A phenylalanine on a helix, flanked by a tryptophan and a histidine, marks the site this nanobody addresses. The target is a polymerase beta nucleotidyltransferase domain-containing protein from Bacillales, possibly just one domain of it.

Target sequence: MEENRERILMALKGIITDTLHDTDAKVYLFGSWAREEEKQSSDIDIAVESNSRISSSKWFELHDIIEESTIPYRVDIVNLEHASSALIKNVKKEGILWSGFGND

Starting nanobody: QVQLVESGGGLVQAGGSLRLSCGASGTDLSKIMMGWYRQASGKQRELVASIDDDDTKTYADSVKGRFTISRDNAKNTVYLQMNSLKPEDTAVYYCKAFYFSIRTLNFYWGQGTQVTVSS

Folding the sequences together gives this model.
Amino acid sequence: MEENRERILMALKGIITDTLHDTDAKVYLFGSWAREEEKQSSDIDIAVESNSRISSSKWFELHDIIEESTIPYRVDIVNLEHASSALIKNVKKEGILWSGFGND
Amino acid sequence: QVQLVESGGGLVQAGGSLRLSCGASGTDLSKIMMGWYRQASGKQRELVASIDDDDTKTYADSVKGRFTISRDNAKNTVYLQMNSLKPEDTAVYYCKAFYFSIRTLNFYWGQGTQVTVSS
């Protein structure tokens, strides 16, 4: 139920925050999981926004840790730097900020 | 769809050299980031070298000074030059790529090529 949902999201948030902690990245949860409309087949949608370039080794590391985790869902990562303006607007409108704001 | 094919593996004596190749198809290599991984029997797969689209390179500490990653965009190929090989370098070597699309990061693996370093 909600406890399993929160446990999964907390684990994913921990992985992403630890991996990107030394960058200026902002990280958002968006999509069906942010709207609490997720189904068993729903991917977890994550958006990353950064003013500075995130190195390729960081992107490889992030994907490796998620792939080897116990998270039972596919995690889709979007880099907002390369996203369409429609997607950026949607993430900013409905996304839940995970890093940079903490306990807002 | 991106497809990656590794080649250049084989058997080599300690102290020898090999050059691995990773040919990409289905995309322009100049727009993708590439990494070489290896997996020794019974161990986790590890990133040994990476190169991004501006040729910024990284290396694992275990291979620094011995391995060199490079790319040839005209041939859509990334190379791993492996010098001063040790038995500990014995592994299946994989290339992995990712690129940014409008919506998502896309990651692709090659099928791997065996490198065996005999003492």
């Amino acid at each position: 139920m909600e406890e399993n949902r929160e446990r999964i999201l907390m684990a994913l948030k921990g992985i992403i925050t630890d991996t990107l902690h030394d960058t200026d990245a902002k990280v958002y949860l968006f999509g069906s999981w942010a709207r609490e409309e997720e189904k068993q087949s729903s991917d977890i949608d994550i958006a990353v926004e950064s003013n500075s370039r995130i190195s390729s080794s960081k992107w490889f590391e992030l994907h490796d840790i998620i792939e080897e985790s116990t998270i039972p869902y596919r995690v889709d990562i979007v880099n907002l730097e390369h996203a369409s303006s429609a997607l950026i607007k949607n993430v900013k409108k409905e996304g839940i900020l995970w890093s940079g704001f903490g306990n807002d | 769809q991106v497809q990656l094919v590794e080649s250049g593996g084989g058997l080599v004596q300690a102290g020898g050299s090999l050059r691995l190749s990773c040919g990409a198809s289905g995309t322009d290599l100049s727009k993708i980031m590439m990494g070489w991984y290896r997996q020794a029997s019974g161990k986790q797969r590890e990133l040994v070298a990476s190169i991004d689209d501006d040729d910024t390179k990284t290396y694992a500490d275990s291979v620094k000074g011995r391995f060199t990653i490079s790319r040839d965009n005209a041939k859509n190929t990334v190379y791993l030059q492996m010098n001063s090989l040790k038995p500990e370098d014995t592994a299946v070597y994989y290339c992995k790529a990712f690129y940014f699309s409008i919506r998502t990061l896309n990651f692709y693996w090659g099928q791997g090529t065996q490198v065996t370093v005999s003492s």

Every structure and outcome here is a prediction, with nothing measured. Numbering is sequential along each chain, not by an antibody scheme.

That phenylalanine is the target's Phe60, and the nanobody's Tyr37, Ser50, Lys96, Phe98 and Phe107 gather around it. CDR2 faces the target's Arg53, while CDR3 reaches a target strand at Asp76 and Ile77. Each variant mutates the template, the best nanobody so far, and is compared with it.

## Position 50

What does tyrosine in place of Ser50 do in CDR2? The variant ranks worse. The serine rests against the target's Phe60, and with tyrosine no reliable pose emerges, perhaps for lack of room.

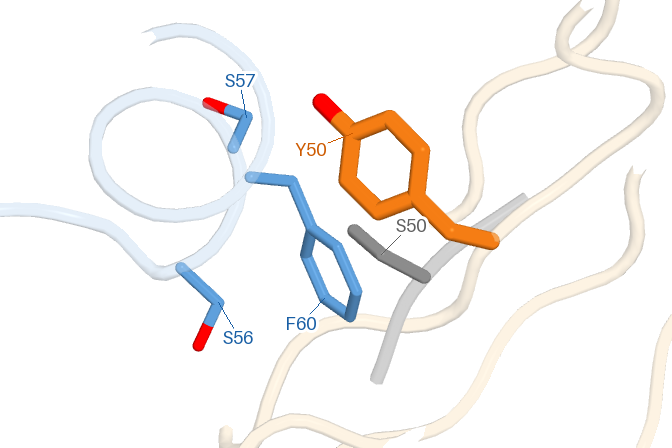
Tyrosine in place of Ser50 near the target's Ser56, Ser57 and Phe60, with the old side chain gray, the new one orange and target residues blue. Each close-up shows one of several predicted models, with close polar atoms joined by dashes; a bond that most other predictions lack is treated as absent in the text.

## Position 101

How does glutamine in place of Ser101 fare in CDR3? It ranks about level, so the template stays. Serine only grazes the target's His82, and glutamine finds no lasting partner.

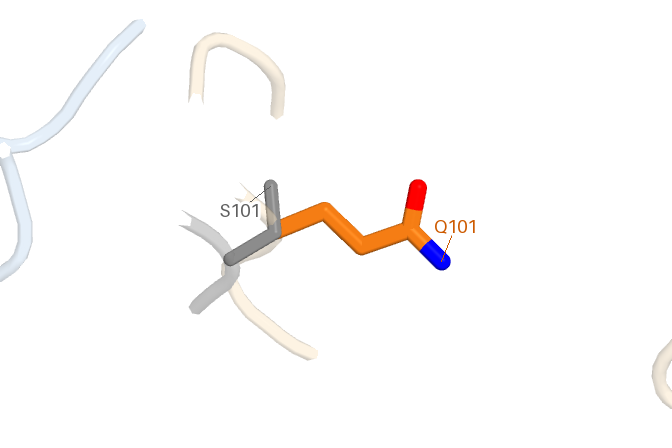
Glutamine in place of Ser101, with no target residue near enough to draw.

## Positions 34 and 107

What follows from isoleucine in place of Met34 in CDR1 and glycine in place of Phe107 in CDR3? The variant outperforms the template in silico and replaces it. Residue 34 skims the target's Phe60 either way, while glycine gives up the ring's packing on Phe60 and His63.

The binder's Met33 now reaches the target's Trp59 and Phe60, and Phe98 reaches His63, although Leu105 loses its hold on Trp59 and Ile77. Removing bulk may let neighbours settle closer, but neither mutation is tested alone.

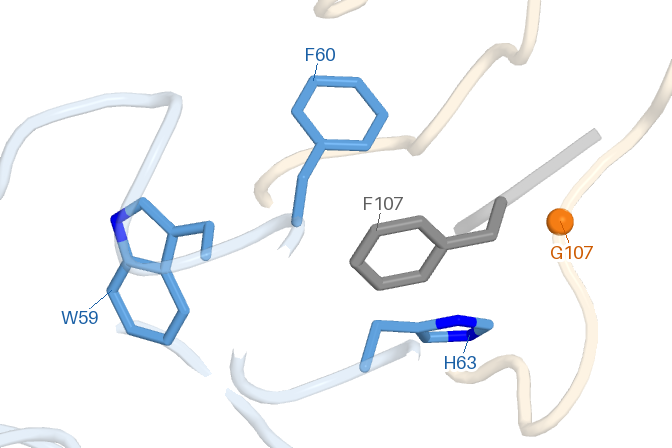
Glycine in place of Phe107, with the target's Trp59, Phe60 and His63.

## Positions 96 and 104

How does CDR3 respond to phenylalanine in place of Lys96 and glutamate in place of Thr104? The variant ranks far worse, with no dependable pose. Lysine hydrogen-bonds to the target's His63 and forms salt bridges with Asp64 and Glu67, which phenylalanine cannot do. Glutamate also brings negative charge to a position near the target's Asp76, so either mutation could be responsible.

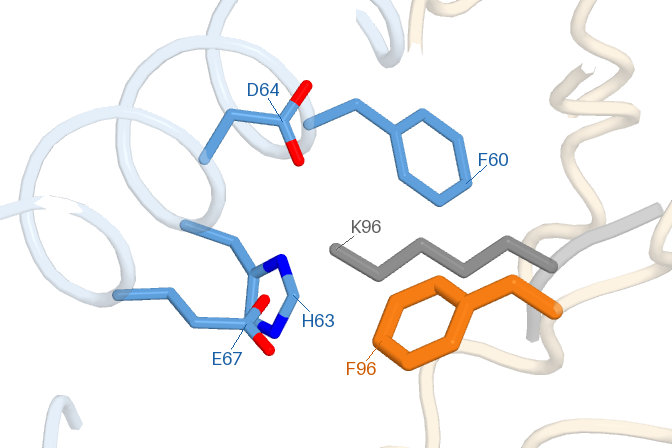
Phenylalanine in place of Lys96, with the target's Phe60, His63, Asp64 and Glu67.

## Positions 35 and 100

What about tyrosine in place of Gly35 in CDR1 and threonine in place of Phe100 in CDR3? The pair underperforms by a wide margin in silico, leaving the pose uncertain. Tyrosine may crowd the target's Phe60, which glycine only brushes. Threonine, meanwhile, removes a ring that lies against the target's Trp59, Asn79 and His82.

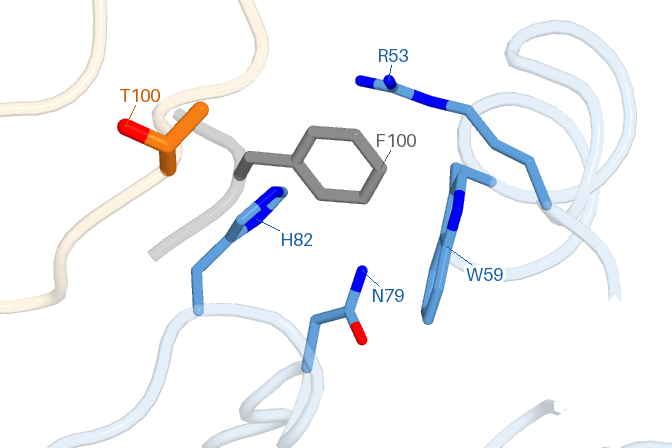
Threonine in place of Phe100, with the variant laid onto the earlier design's pose beside the target's Arg53, Trp59, Asn79 and His82.

## Positions 34 and 52

Where do tyrosine in place of Ile34 and glutamate in place of Asp52 lead? The variant ranks worse. Glutamate keeps the salt bridge to the target's Arg53 and adds a hydrogen bond to the backbone of Ser56, though the binder's Asp54 stops packing on Arg53. Tyrosine, like isoleucine, hardly meets the target's Phe60. These contacts do not clearly explain the decline.

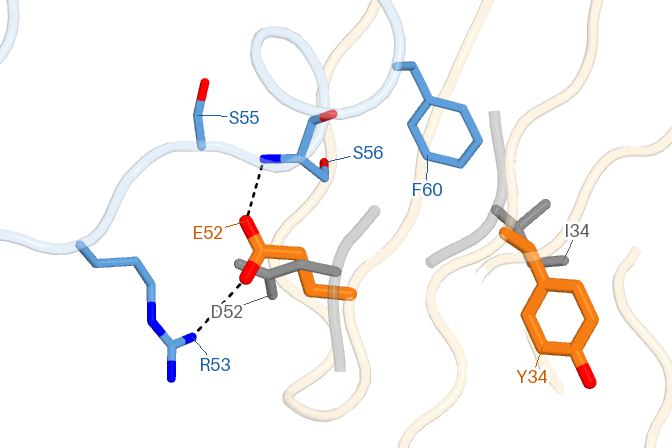
Glutamate in place of Asp52 and tyrosine in place of Ile34, with the target's Arg53, Ser55, Ser56 and Phe60.

## Position 54

Does tyrosine in place of Asp54 matter in CDR2? The ranking scarcely moves, and the template stands. Tyrosine still leans on the target's Arg53, but the salt bridges from binder positions 53 and 54 vanish. Apparently not every acid in this loop needs to engage the arginine.

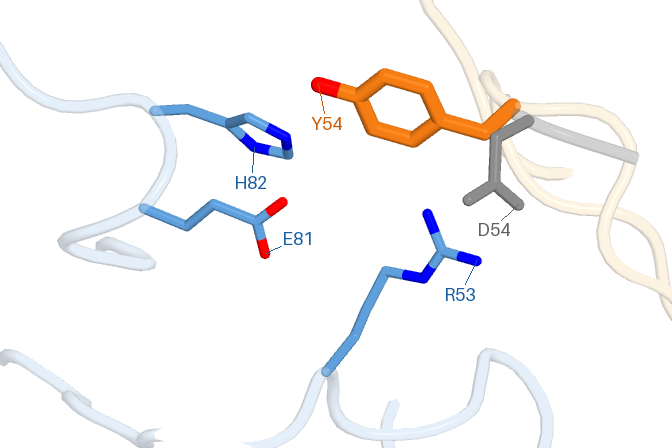
Tyrosine in place of Asp54, with the target's Arg53, Glu81 and His82.

## Positions 98 and 104

What comes of leucine in place of Phe98 and serine in place of Thr104? This variant ranks better and becomes the template. Leucine covers the target's Trp59, Phe60 and His63 just as phenylalanine does, and serine sits closer against Asp76.

The binder's Leu105 gains packing on the target's His63 and recovers its backbone hydrogen bond to Ile77, while Phe100 leaves His82. The smaller pair may help CDR3 meet the strand.

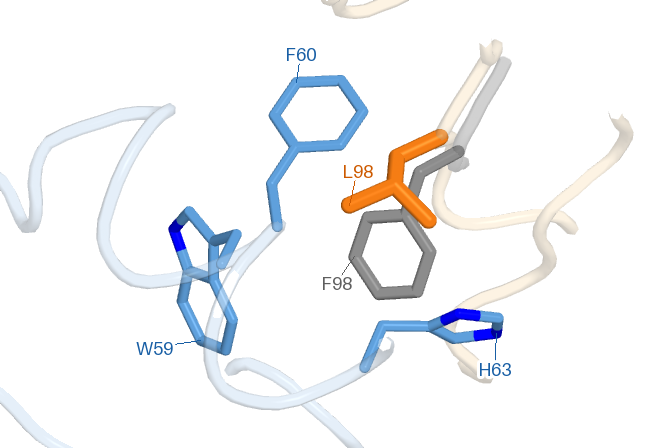
Leucine in place of Phe98, with the target's Trp59, Phe60 and His63.

## Positions 96 and 104 again

How do methionine in place of Lys96 and tryptophan in place of Ser104 compare? They underperform in silico. Methionine packs against the target's Phe60 and His63 but forfeits lysine's hydrogen bond and salt bridges. Tryptophan stays against the target's Asp76, while the binder's Leu105 slips off His63. The lost charge is a plausible cause, though bulk at 104 may contribute.

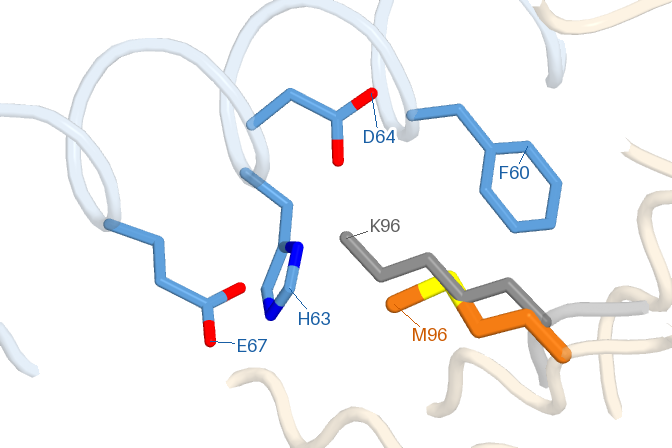
Methionine in place of Lys96, with the target's Phe60, His63, Asp64 and Glu67.

## Position 33

What changes with leucine in place of Met33 in CDR1? The variant ranks much the same and is not adopted. Both side chains touch the target's Ser56, Trp59 and Phe60, suggesting that either hydrophobic shape serves.

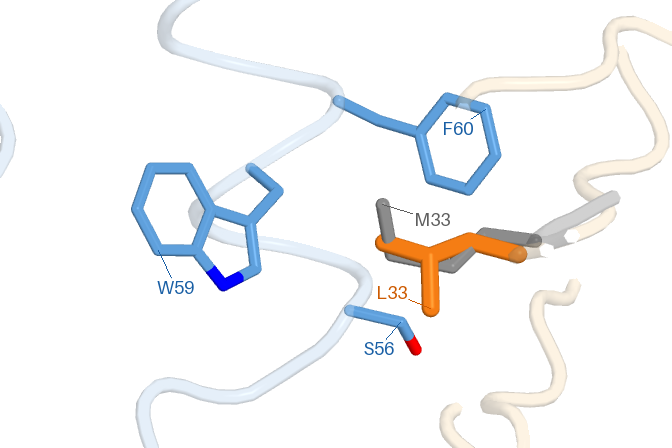
Leucine in place of Met33, with the target's Ser56, Trp59 and Phe60.

## Positions 106 and 107

What happens with glutamate in place of Asn106 and leucine in place of Gly107? The result ranks worse. Glutamate loses asparagine's faint contact with the target's His63 and Arg74. Leucine packs on His63, but the binder's Lys96 loses its salt bridge to the target's Glu67, possibly through crowding.

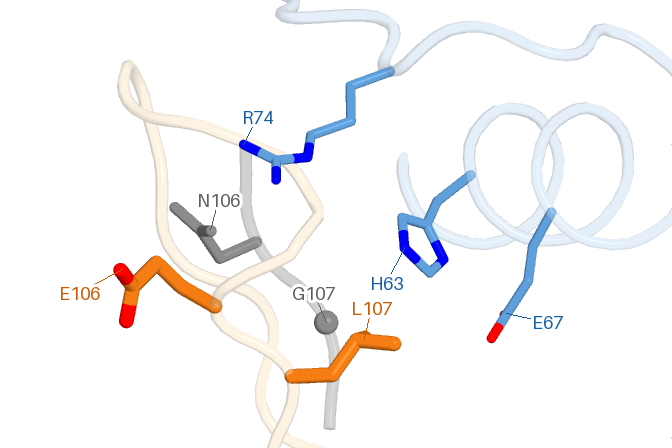
Leucine in place of Gly107 and glutamate in place of Asn106, with the target's His63, Glu67 and Arg74.

## Position 102

What is the effect of glutamate in place of Ile102 in CDR3? It outperforms the template in silico and is carried forward. Isoleucine has no stable partner, and glutamate merely grazes the target's Val78 and Leu87.

The larger changes lie nearby: the binder's Ser104 now hydrogen-bonds to the target's Asp76 and the backbone of Ile77, and Phe100 takes over from Leu105 in packing on Ile77. The binder's Asp54 loses its salt bridge. The benefit may be indirect, through the way the loop sits.

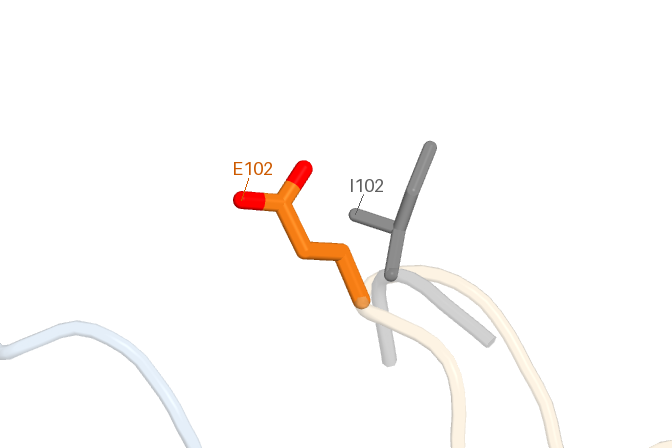
Glutamate in place of Ile102, with no target residue close enough to show.

## Positions 52 and 105

How do serine in place of Asp52 and tyrosine in place of Leu105 perform? The variant ranks below the template. Serine drops the salt bridge to the target's Arg53, although the binder's Asp54 forms one. Tyrosine packs on the target's Asp76, giving up His63 and the backbone bond to Ile77, and the binder's Ser104 loses Asp76. Either disturbance could account for the result.

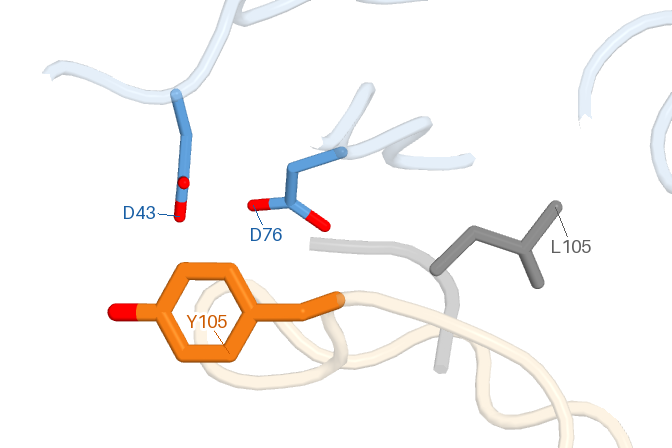
Tyrosine in place of Leu105, with the old binder laid onto the new pose beside the target's Asp43 and Asp76.

## Position 100

What does leucine in place of Phe100 do on its own? It underperforms in silico. The ring spans the target's Trp59, Ile77, Val78 and Asn79, whereas leucine keeps only Asn79. The binder's Ser104 also loses its bond to the target's Ile77 backbone. A broad aromatic side chain seems suited to bridging helix and strand.

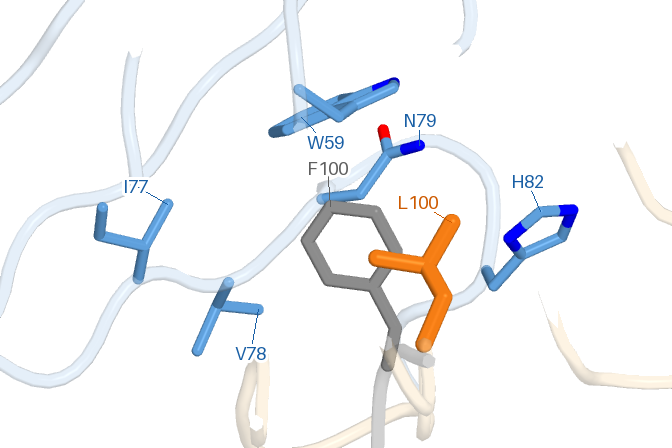
Leucine in place of Phe100, with the target's Trp59, Ile77, Val78, Asn79 and His82.

## Positions 96 and 107

What results from tryptophan in place of Lys96 and aspartate in place of Gly107? The variant ranks far worse, and the pose shifts. Tryptophan retains only packing on the target's Phe60. Aspartate hydrogen-bonds to the target's His63 but sits near the like-charged Glu67, and the binder's Tyr37 loses Phe60 and Asp64. Removing a positive charge while adding a negative one probably suits this acidic patch poorly.

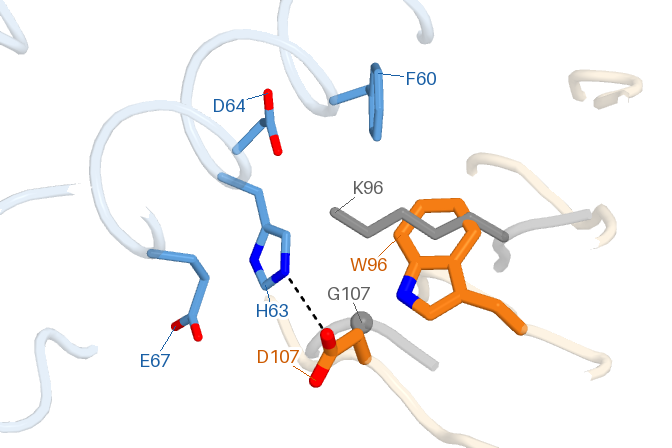
Tryptophan in place of Lys96 and aspartate in place of Gly107, with the target's Phe60, His63, Asp64 and Glu67.

## Positions 53 and 107

And alanine in place of Asp53 with arginine in place of Gly107? The combination ranks worse. Alanine abandons a salt bridge to the target's Arg53. Arginine packs on the target's His63 and pairs with Glu67, but the binder's Lys96 loses that same partner, so the new bridge is only an exchange.

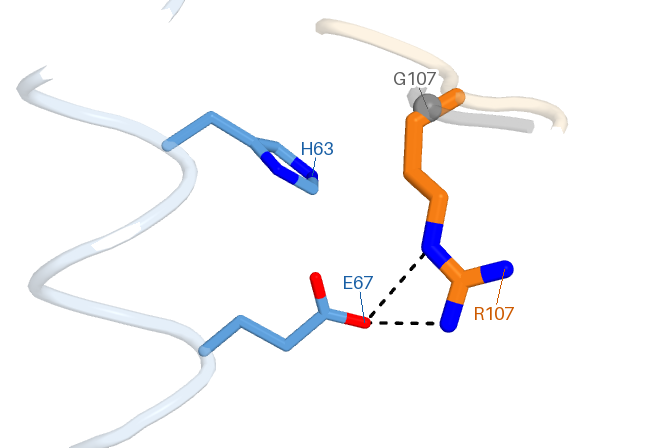
Arginine in place of Gly107, with the target's His63 and Glu67.

## Positions 52 and 102

How do isoleucine in place of Asp52 and aspartate in place of Glu102 turn out? They underperform the template in silico. Isoleucine trades the salt bridge to the target's Arg53 for packing on Ser56. The shorter acid makes no steady contact, and the binder's Phe100 and Ser104 both let go of the target's Ile77. The two effects cannot be separated.

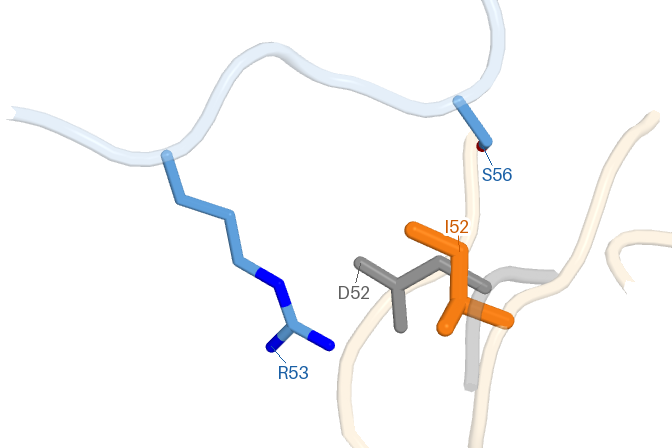
Isoleucine in place of Asp52, with the target's Arg53 and Ser56.

## The resulting nanobody

The best design carries Ile34, Leu98, Glu102, Ser104 and Gly107. It ranks far better than the starting nanobody, and its interface is predicted with confidence.

Final sequence: QVQLVESGGGLVQAGGSLRLSCGASGTDLSKIMIGWYRQASGKQRELVASIDDDDTKTYADSVKGRFTISRDNAKNTVYLQMNSLKPEDTAVYYCKALYFSERSLNGYWGQGTQVTVSS

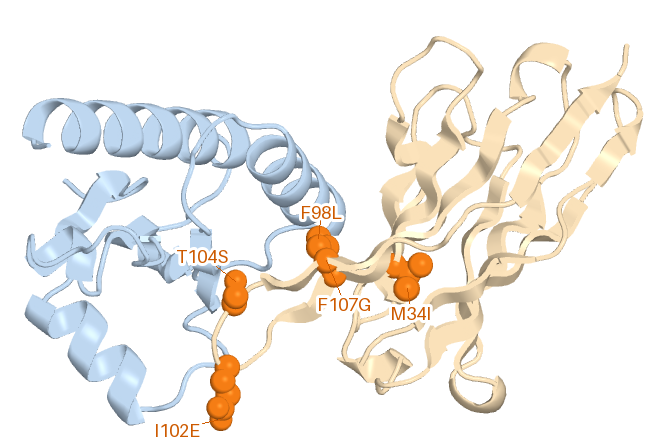
The whole final complex, with the target pale blue, the binder pale orange and side chains that differ from the start as orange spheres.

## What the target wants

The predictions favor covering the target's Trp59, Phe60 and His63 with medium-sized hydrophobic side chains: methionine or leucine at binder position 33 and leucine at 98. The binder's Tyr37 and Lys96 complete this patch, both engaging the target's Asp64 and the lysine also reaching Glu67. Every variant lacking that lysine ranks worse, though each carries a second mutation.

Along the target's strand, the predictions favor a binder with phenylalanine at 100, glutamate at 102, serine at 104 for hydrogen bonding, and leucine at 105 with its backbone paired to the target's Ile77. In CDR2 they favor keeping Asp52 and Asp53 opposite the target's Arg53, while position 54 accepts tyrosine.

They disfavor tyrosine at binder position 50 and a smaller side chain at 100. Less certainly, since the evidence comes from paired mutations, they disfavor bulk at 35, anything tried beyond glycine at 107, and negative charge near the target's Glu67.